# Side-chain requirements of a minibinder against a HalOD1 protein

The target was a HalOD1 output domain-containing protein from *Halosolutus halophilus*, of which the sequence used may represent a single domain. Its binding site combined a largely hydrophobic helical surface, bordered by acidic residues, with an exposed β-strand.

Target sequence: MQTGIQGGNDGSGTWDEPATGVVMMVADAKDVDPIDLDSLFEVVDPDALNALVSRSEGTVQIEFEYEGYVITVRSDGHIHIE

Starting minibinder, 93 residues: MKKRLKLIEVDEEFEELAEEYPDVKRIIELAALLLIRAADNPEAFGRFVKVQVDDNFTIIVKPLKNKKYILEIIPKEDPGKVLRLIFEVVDEN

The two are predicted to dock like this:
């Protein structure tokens, strides 16, 4: 089952699984197939990323670099790339 | 897949933070795990991850050489009072 795939023109969107969202939004921004990207696992552990977002009772925001973009992932499910 | 983090060093003031934010220990563990594979990958040397927790503090996680991580906790209300933890990646039996 796929969930929440659409990113906006400003490079943001809402995702149930942030690690998947990061890859898909970056691939869309570069206009390439996701398989052509470096593995996100080489930069951040996807399971740890998803766990931080899903477990926080407050708000959590994670920033890191991936494929030349600065990625921001928020605990409310929003992902921004710039 | 048979890796875990071992706390090696921690600033004494960390226990006060943990009393104020009981969830902080789990957040720190997950933040350190974000880079656990980077510690084994020389190409990832020098990368970092920034985790902002509410409006209270920021955690910066950086890999170090020799399979170690440093976590810096920067309180928003007193940014000059950085707390540091150092973890080592060890093999799990």
């Amino acid at each position: 089952m796929q969930t929440g795939i659409q990113g906006g023109n400003d490079g943001s969107g809402t995702w149930d699984e942030p690690a998947t969202g990061v890859v898909m939004m970056v691939a869309d921004a570069k206009d390439v197939d996701p398989i052509d990207l470096d593995s996100l696992f080489e930069v951040v552990d996807p399971d740890a990323l998803n766990a931080l977002v899903s477990r926080s009772e407050g708000t959590v925001q994670i920033e890191f670099e991936y494929e030349g973009y600065v990625i921001t992932v928020r605990s409310d499910g929003h992902i921004h790339i710039e | 897949m048979k890796k875990r983090l071992k706390l090696i060093e921690v600033d004494e003031e960390f226990e006060e933070l943990a009393e104020e934010y009981p969830d902080v220990k789990r957040i720190i563990e997950l933040a350190a795990l974000l880079l656990i594979r980077a510690a084994d990958n020389p190409e990832a040397f020098g990368r970092f991850v920034k985790v902002q927790v509410d409006d209270n503090f920021t955690i910066i996680v950086k890999p170090l050489k020799n399979k170690k991580y440093i976590l810096e906790i920067i309180p928003k209300e007193d940014p000059g009072k950085v707390l540091r933890l150092i973890f080592e990646v060890v093999d799990e039996n």

None of these binders was made or assayed; all structures and binding effects were predicted.

In the starting model, the binder's second helix laid L30 against target A51 and L52, and L34 against target A48, L49 and L52. The L34 backbone also hydrogen-bonded to that of target D45, and binder D23 formed a salt bridge with target R55. The binder's second strand paired with the target, with K50, Q52 and D54 making backbone hydrogen bonds to target E63, Q61 and T59, respectively. Each step mutated the parent sequence, meaning the best binder up to that point.

## The second helix and its adjoining loop

The first step combined L34R, L35V, R47K and K50R. Binder L34 occupied the hydrophobic patch and K50 paired with target E63, while L35 and R47 only grazed the region of target V43. The prediction was that these mutations may render the binder far less potent than the parent sequence. No reliable bound arrangement emerged, plausibly because arginine brought a charge into the patch, although its effect was not isolated.

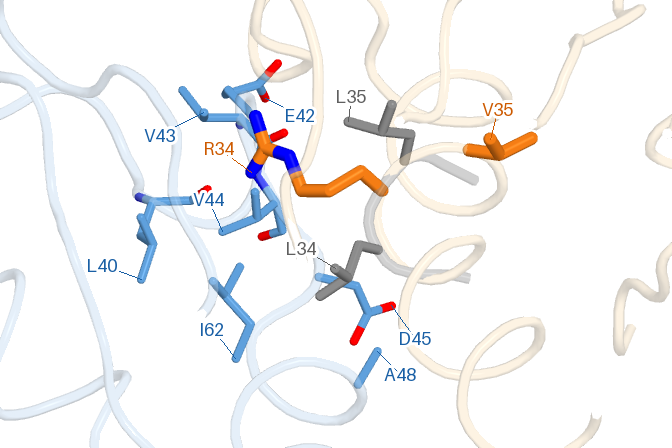
L34R and L35V overlaid on the parent pose near target V43, V44, D45 and A48, with old side chains in gray, new ones in orange and target residues in blue. These views use one predicted model apiece and draw its polar contacts as dashes; the text counts only contacts that most of the models share.

Step 2 made R37N in the loop, where arginine had rested against target F41. The bottom line was improved predicted binding, and N37 was carried forward. Asparagine kept the F41 contact and added a hydrogen bond to target D45, suggesting that its short amide placed a donor at a suitable distance from the carboxylate.

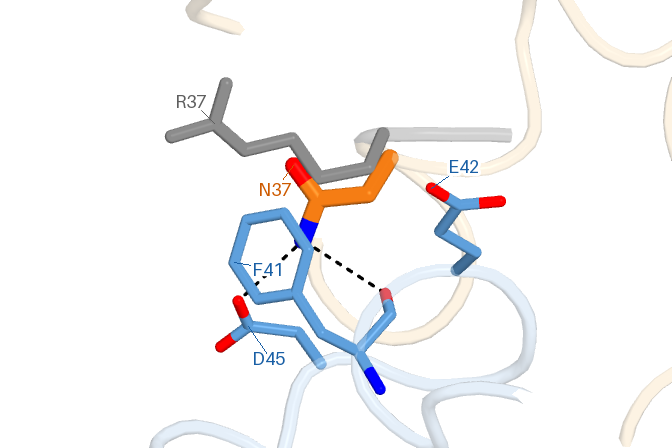
R37N beside target F41, E42 and D45.

Step 3 introduced L30Q, L34M, I36L and D54M, replacing both leucines on the target's helical surface, an isoleucine brushing target D45 and the aspartate bonded to target T59. Seemingly, the variant's modelled affinity was far lower than that of the parent sequence. M34 reached additional target residues, V44, I62 and F64, but the side-chain hydrogen bonds from binder positions 37 and 54 disappeared. Wider packing perhaps could not offset those losses and a polar glutamine on a nonpolar surface.

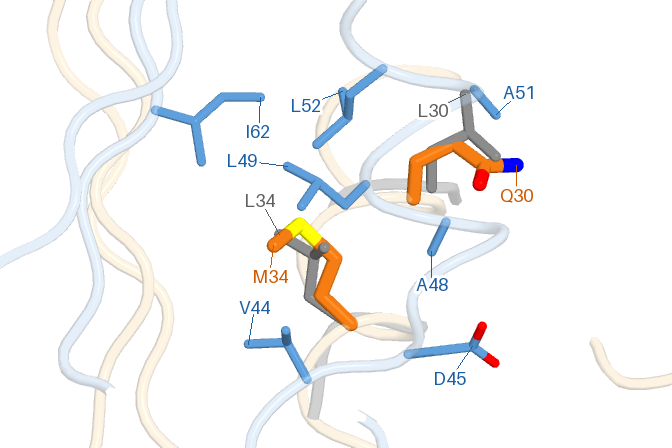
L34M and L30Q among target V44, A48, L49, A51 and L52.

Step 4 comprised N37R, F48L, Q52P and D54S. Binder N37 had engaged target F41 and D45, F48 had skimmed target E63 and F64, and Q52 and D54 had paired with target Q61 and T59. According to the structural model, the set greatly decreased binding, leaving no dependable pose. Proline lacks the backbone amide hydrogen used in strand pairing, making Q52P a likely contributor.

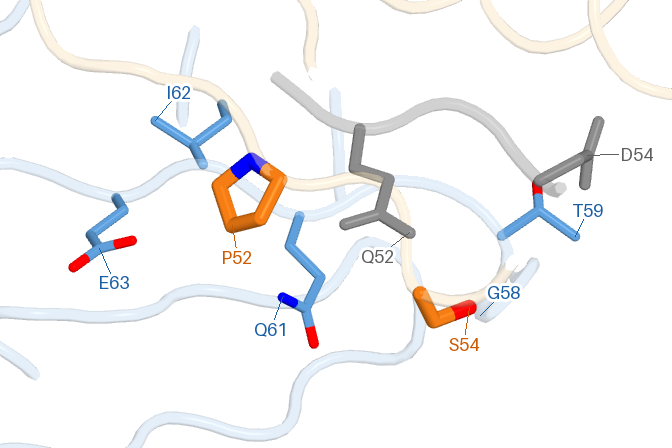
Q52P and D54S opposite target T59, Q61 and I62.

In step 5, L30F, N37D and A38S altered the leucine on target A51 and L52, the asparagine bonded to target D45, and an alanine lying loosely by target E42 and V43. The resulting binder was predicted to be much less potent than the parent sequence. F30 extended to target R55, but D37 lost the D45 bond, possibly through repulsion between carboxylates. Binder L34 also parted from target L52, and D54 lost its bond to the target T59 side chain.

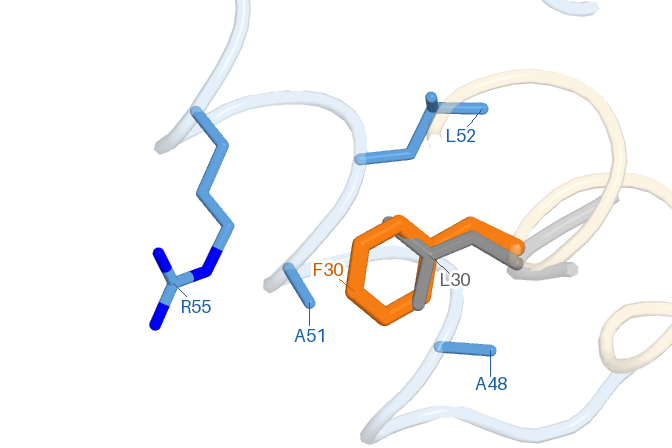
L30F near target A48, A51, L52 and R55.

Step 6 brought together L34K, A38F and D54E, at positions that had respectively filled the hydrophobic patch, grazed target E42 and V43, and bonded to target T59. The net result was far poorer computed binding. The binder could not be placed with confidence, and the cost of burying lysine offered one possible explanation.

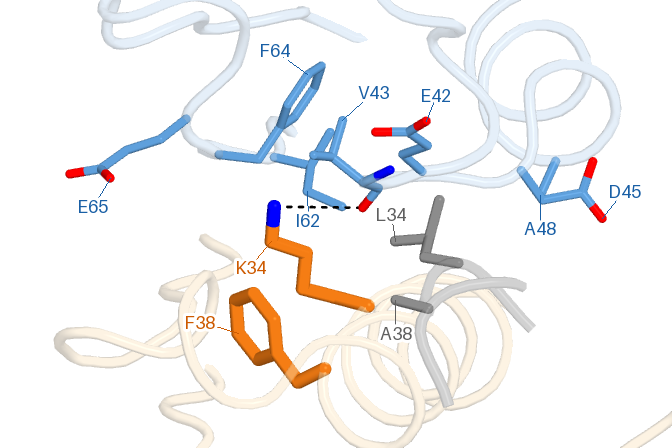
L34K and A38F with target E42, V43, D45, A48 and F64.

## The loop and the paired strand

Step 7 applied N37A, V49A and Q52R. In the parent sequence, N37 bonded to target D45, V49 lay against target F64, and Q52 paired with target Q61. The variant's predicted affinity appeared much lower. Backbone pairing survived at R52, but A37 could not bond to D45 and A49 scarcely reached F64, so either truncation may have contributed.

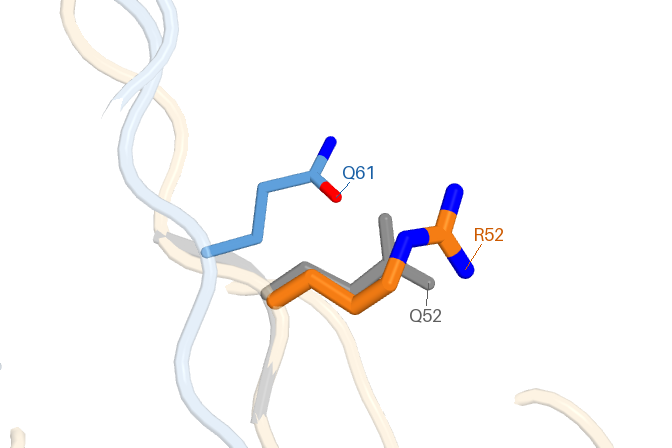
Q52R opposite target Q61.

Step 8 made L33K, A38V and F48T at the rim of the interface. The old residues had only glancing contacts: L33 with target D45 and A48, A38 with target E42 and V43, and F48 with target E63 and F64. In the structural model, the combination increased binding, and all three mutations entered the parent sequence. V38 now packed against target E42, and binder R47 hydrogen-bonded to the E42 backbone, while K33 stayed peripheral and T48 made no persistent contact. A better-seated loop was a plausible cause, though no single mutation could be credited.

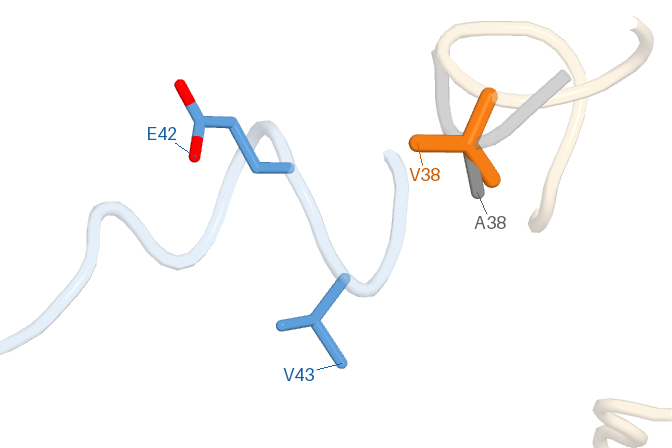
A38V beside target E42 and V43.

## Side chains across the helix, strand and loop

Step 9 made L30F alone, replacing the leucine that covered target A51 and L52. Modelling indicated that this may leave the binder less potent than the parent sequence. Phenylalanine kept the same partners, while binder D54 again lost its bond to the target T59 side chain. The larger, rigid ring may have shifted the binder without adding useful packing.

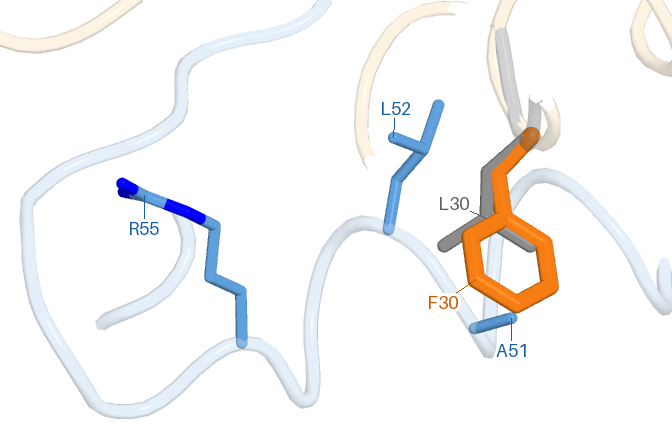
L30F with target A51, L52 and R55.

Step 10 introduced V53T at a strand position in marginal contact with target T59. The outcome was poorer predicted binding. Threonine lightly touched target T59 and V60, a difference that did not explain the result.

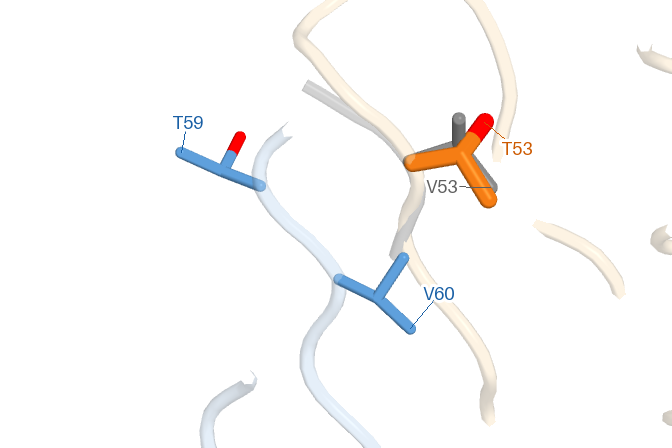
V53T near target T59 and V60.

In step 11, L34I exchanged the leucine seated on target A48, L49 and L52 for its isomer. Computed affinity was seemingly lower than for the parent sequence. I34 preserved the backbone bond to target D45 but packed against target V44 in place of the former partners, and binder I36 settled against D45. Branching close to the backbone probably kept isoleucine from reaching as far into the patch.

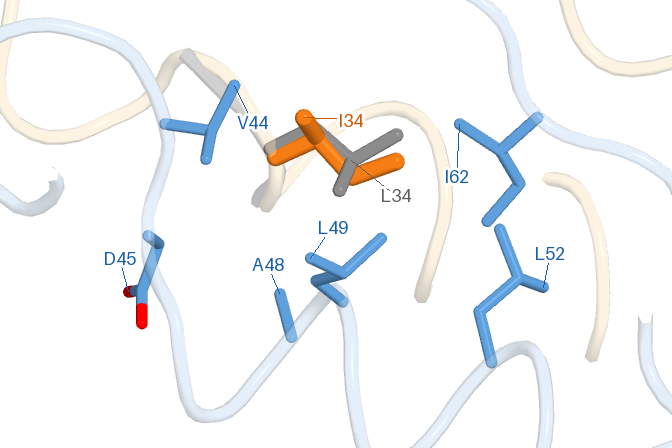
L34I among target V44, D45, A48, L49 and L52.

Step 12 made N37T, where asparagine had touched target F41 and hydrogen-bonded to target D45. According to the model, the mutation decreased binding. Threonine packed against both residues but bonded to the F41 backbone instead, while binder I36 and V38 gained contact with target D45 and V43, respectively. These additions apparently did not replace the bond to D45.

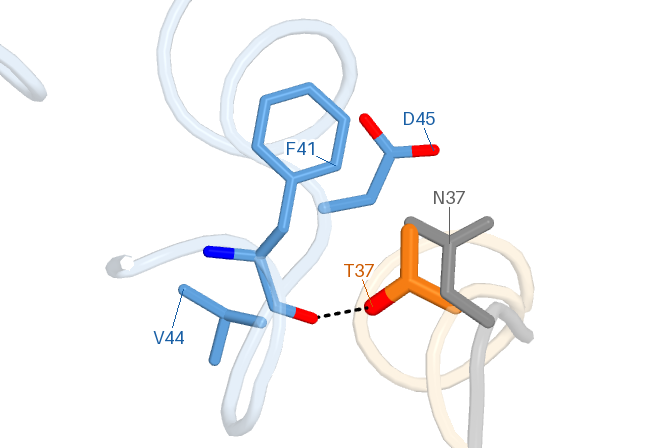
N37T beside target F41, V44 and D45.

## The hydrophobic patch and its surroundings

Step 13 joined L30M and L34Y, at the leucines covering the target's helical surface, with K50R, opposite target E63. Together they were expected to render the binder far less potent than the parent sequence. No credible complex was obtained, perhaps because tyrosine was too bulky and polar for the space around position 34.

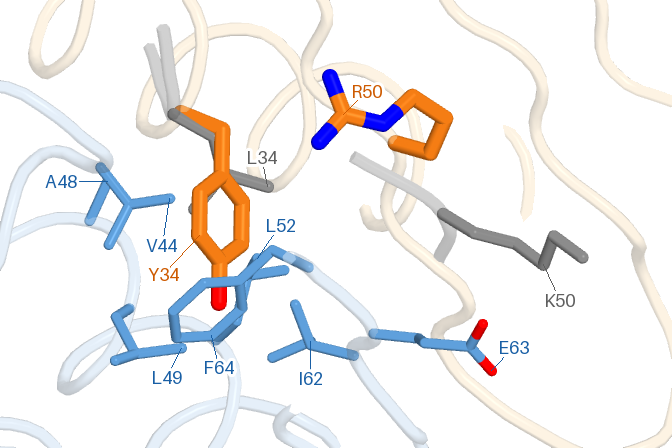
L34Y and K50R overlaid on the parent pose, with target A48, L49, L52 and E63.

Step 14 changed the same leucines through L30E and L34F, and added R47F at the arginine bonded to the target E42 backbone. The overall prediction was much poorer binding, without a well-defined pose. A carboxylate on a nonpolar surface, a crowded ring and a missing hydrogen-bond donor were all possible causes.

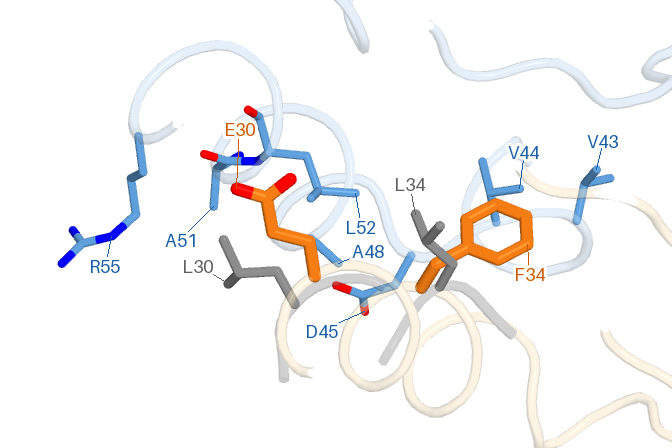
L34F and L30E superimposed on the parent pose near target V44, A48, A51, L52 and R55.

Step 15 combined L34V, N37H, R47N and K50R, whose original residues engaged the hydrophobic patch and target D45, E42 and E63, respectively. The variant's modelled affinity appeared far below that of the parent sequence. H37 still bonded to D45, R50 added a salt bridge to E63, and some new packing formed nearby. However, V34 did not reach target L49 or L52, N47 lost the E42 bond, and binder V49 moved from target F64 to I62. The losses presumably outweighed the gains.

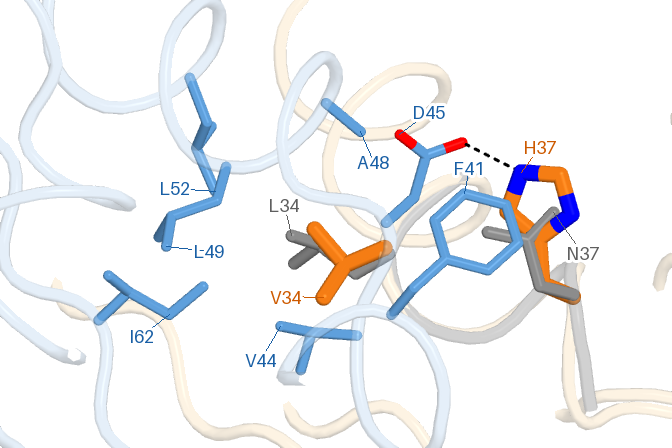
L34V and N37H with target F41, V44, D45, A48 and I62.

## The strand edge and the helical face

Step 16 introduced L34R, V49E and Q52M, at residues that had met the hydrophobic patch, target F64 and the target Q61 backbone. By the structural model, binding decreased sharply, and the binder had no trustworthy placement. Putting charges at two nonpolar packing positions was the likeliest reason.

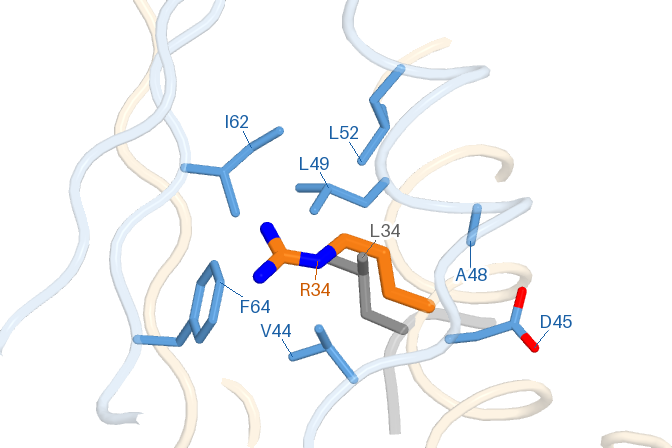
L34R overlaid on the parent pose among target V44, A48, L49, L52 and F64.

Step 17 comprised L35I, R47Y, V49T and Q52M. Binder L35 had grazed target V43 and V44, while the others had contacted target E42, F64 and Q61, respectively. The calculation suggested that these mutations may make the binder much less potent than the parent sequence. The pose was uncertain even with L34 retained, possibly because the loop's hydrogen bond and the strand's hydrophobic packing were disturbed together.

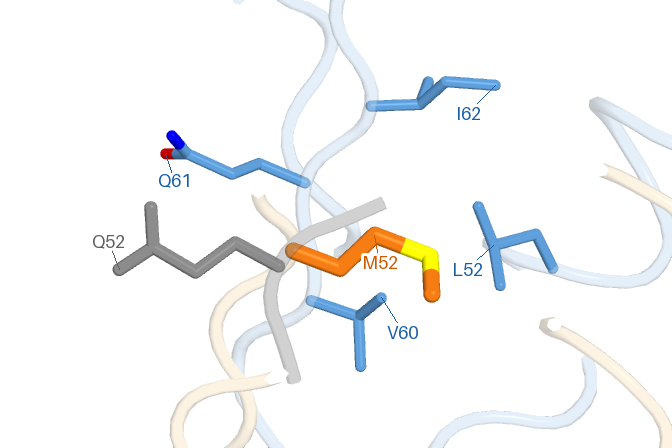
Q52M near target L52, V60, Q61 and I62.

Step 18 made I27N, E29Y, P63I and Y69L. Binder I27 had lightly touched target L52, and the other three had no sustained contact with the target. The bottom line was improved predicted binding, and all four were retained. The new residues were no more engaged than the old, but binder R26 gained a hydrogen bond to the target A51 backbone. An indirect effect on the binder's fold or helix position was possible, although the contacts did not identify the mutation responsible.

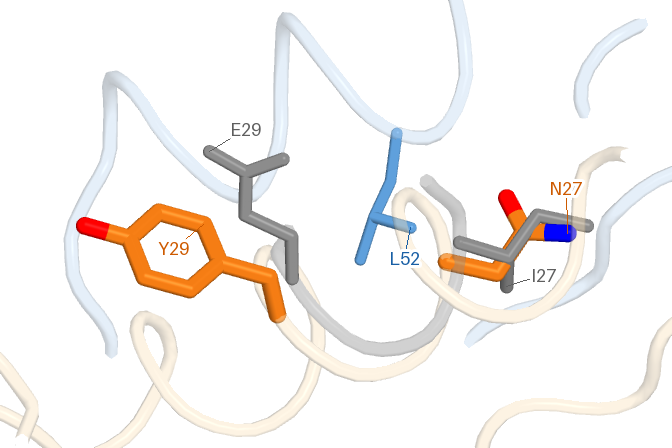
I27N and E29Y with target L52.

## The interface as a whole

The best design came from step 18 and carried I27N, E29Y, L33K, R37N, A38V, F48T, P63I and Y69L. Its interface was modelled with confidence, and it was predicted to bind far better than the starting design.

Final sequence: MKKRLKLIEVDEEFEELAEEYPDVKRNIYLAAKLLINVADNPEAFGRTVKVQVDDNFTIIVKILKNKKLILEIIPKEDPGKVLRLIFEVVDEN

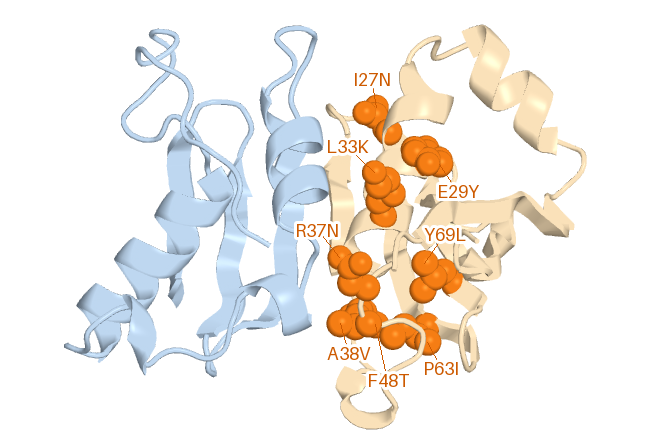
The final complex, with the target in pale blue, the binder in pale orange and side chains differing from the start as orange spheres.

The predictions favored leucine at binder positions 30 and 34, covering target A48, L49, A51 and L52. Shape appeared to matter as well as hydrophobicity, since L30F and L34I each lowered predicted binding alone. Polar contacts from binder D23 to target R55 and from R26 to the target A51 backbone flanked this core. In the loop, the models preferred asparagine at 37, touching target F41 and bonding to D45, over arginine or threonine. Valine at 38 and arginine at 47, both engaging target E42, were supported only by combined mutations.

Along the strand, the favored design kept backbone pairing at binder positions 50, 52 and 54, with nonpolar V49 and V51 against target F64 and I62. D54 held the target T59 backbone, but its bond to the T59 side chain was absent from the final model and therefore seemed dispensable.

The predictions argued against charged, aromatic or β-branched residues at binder position 34, aromatic or polar residues at 30, an acid at 37, smaller or polar residues at 49, and proline in the paired strand, although most of these were seen only in combination. Extra contacts alone did not ensure better predicted binding. The favored changes left the central leucines and the paired strand intact while adjusting the loop, the rim and the scaffold behind them.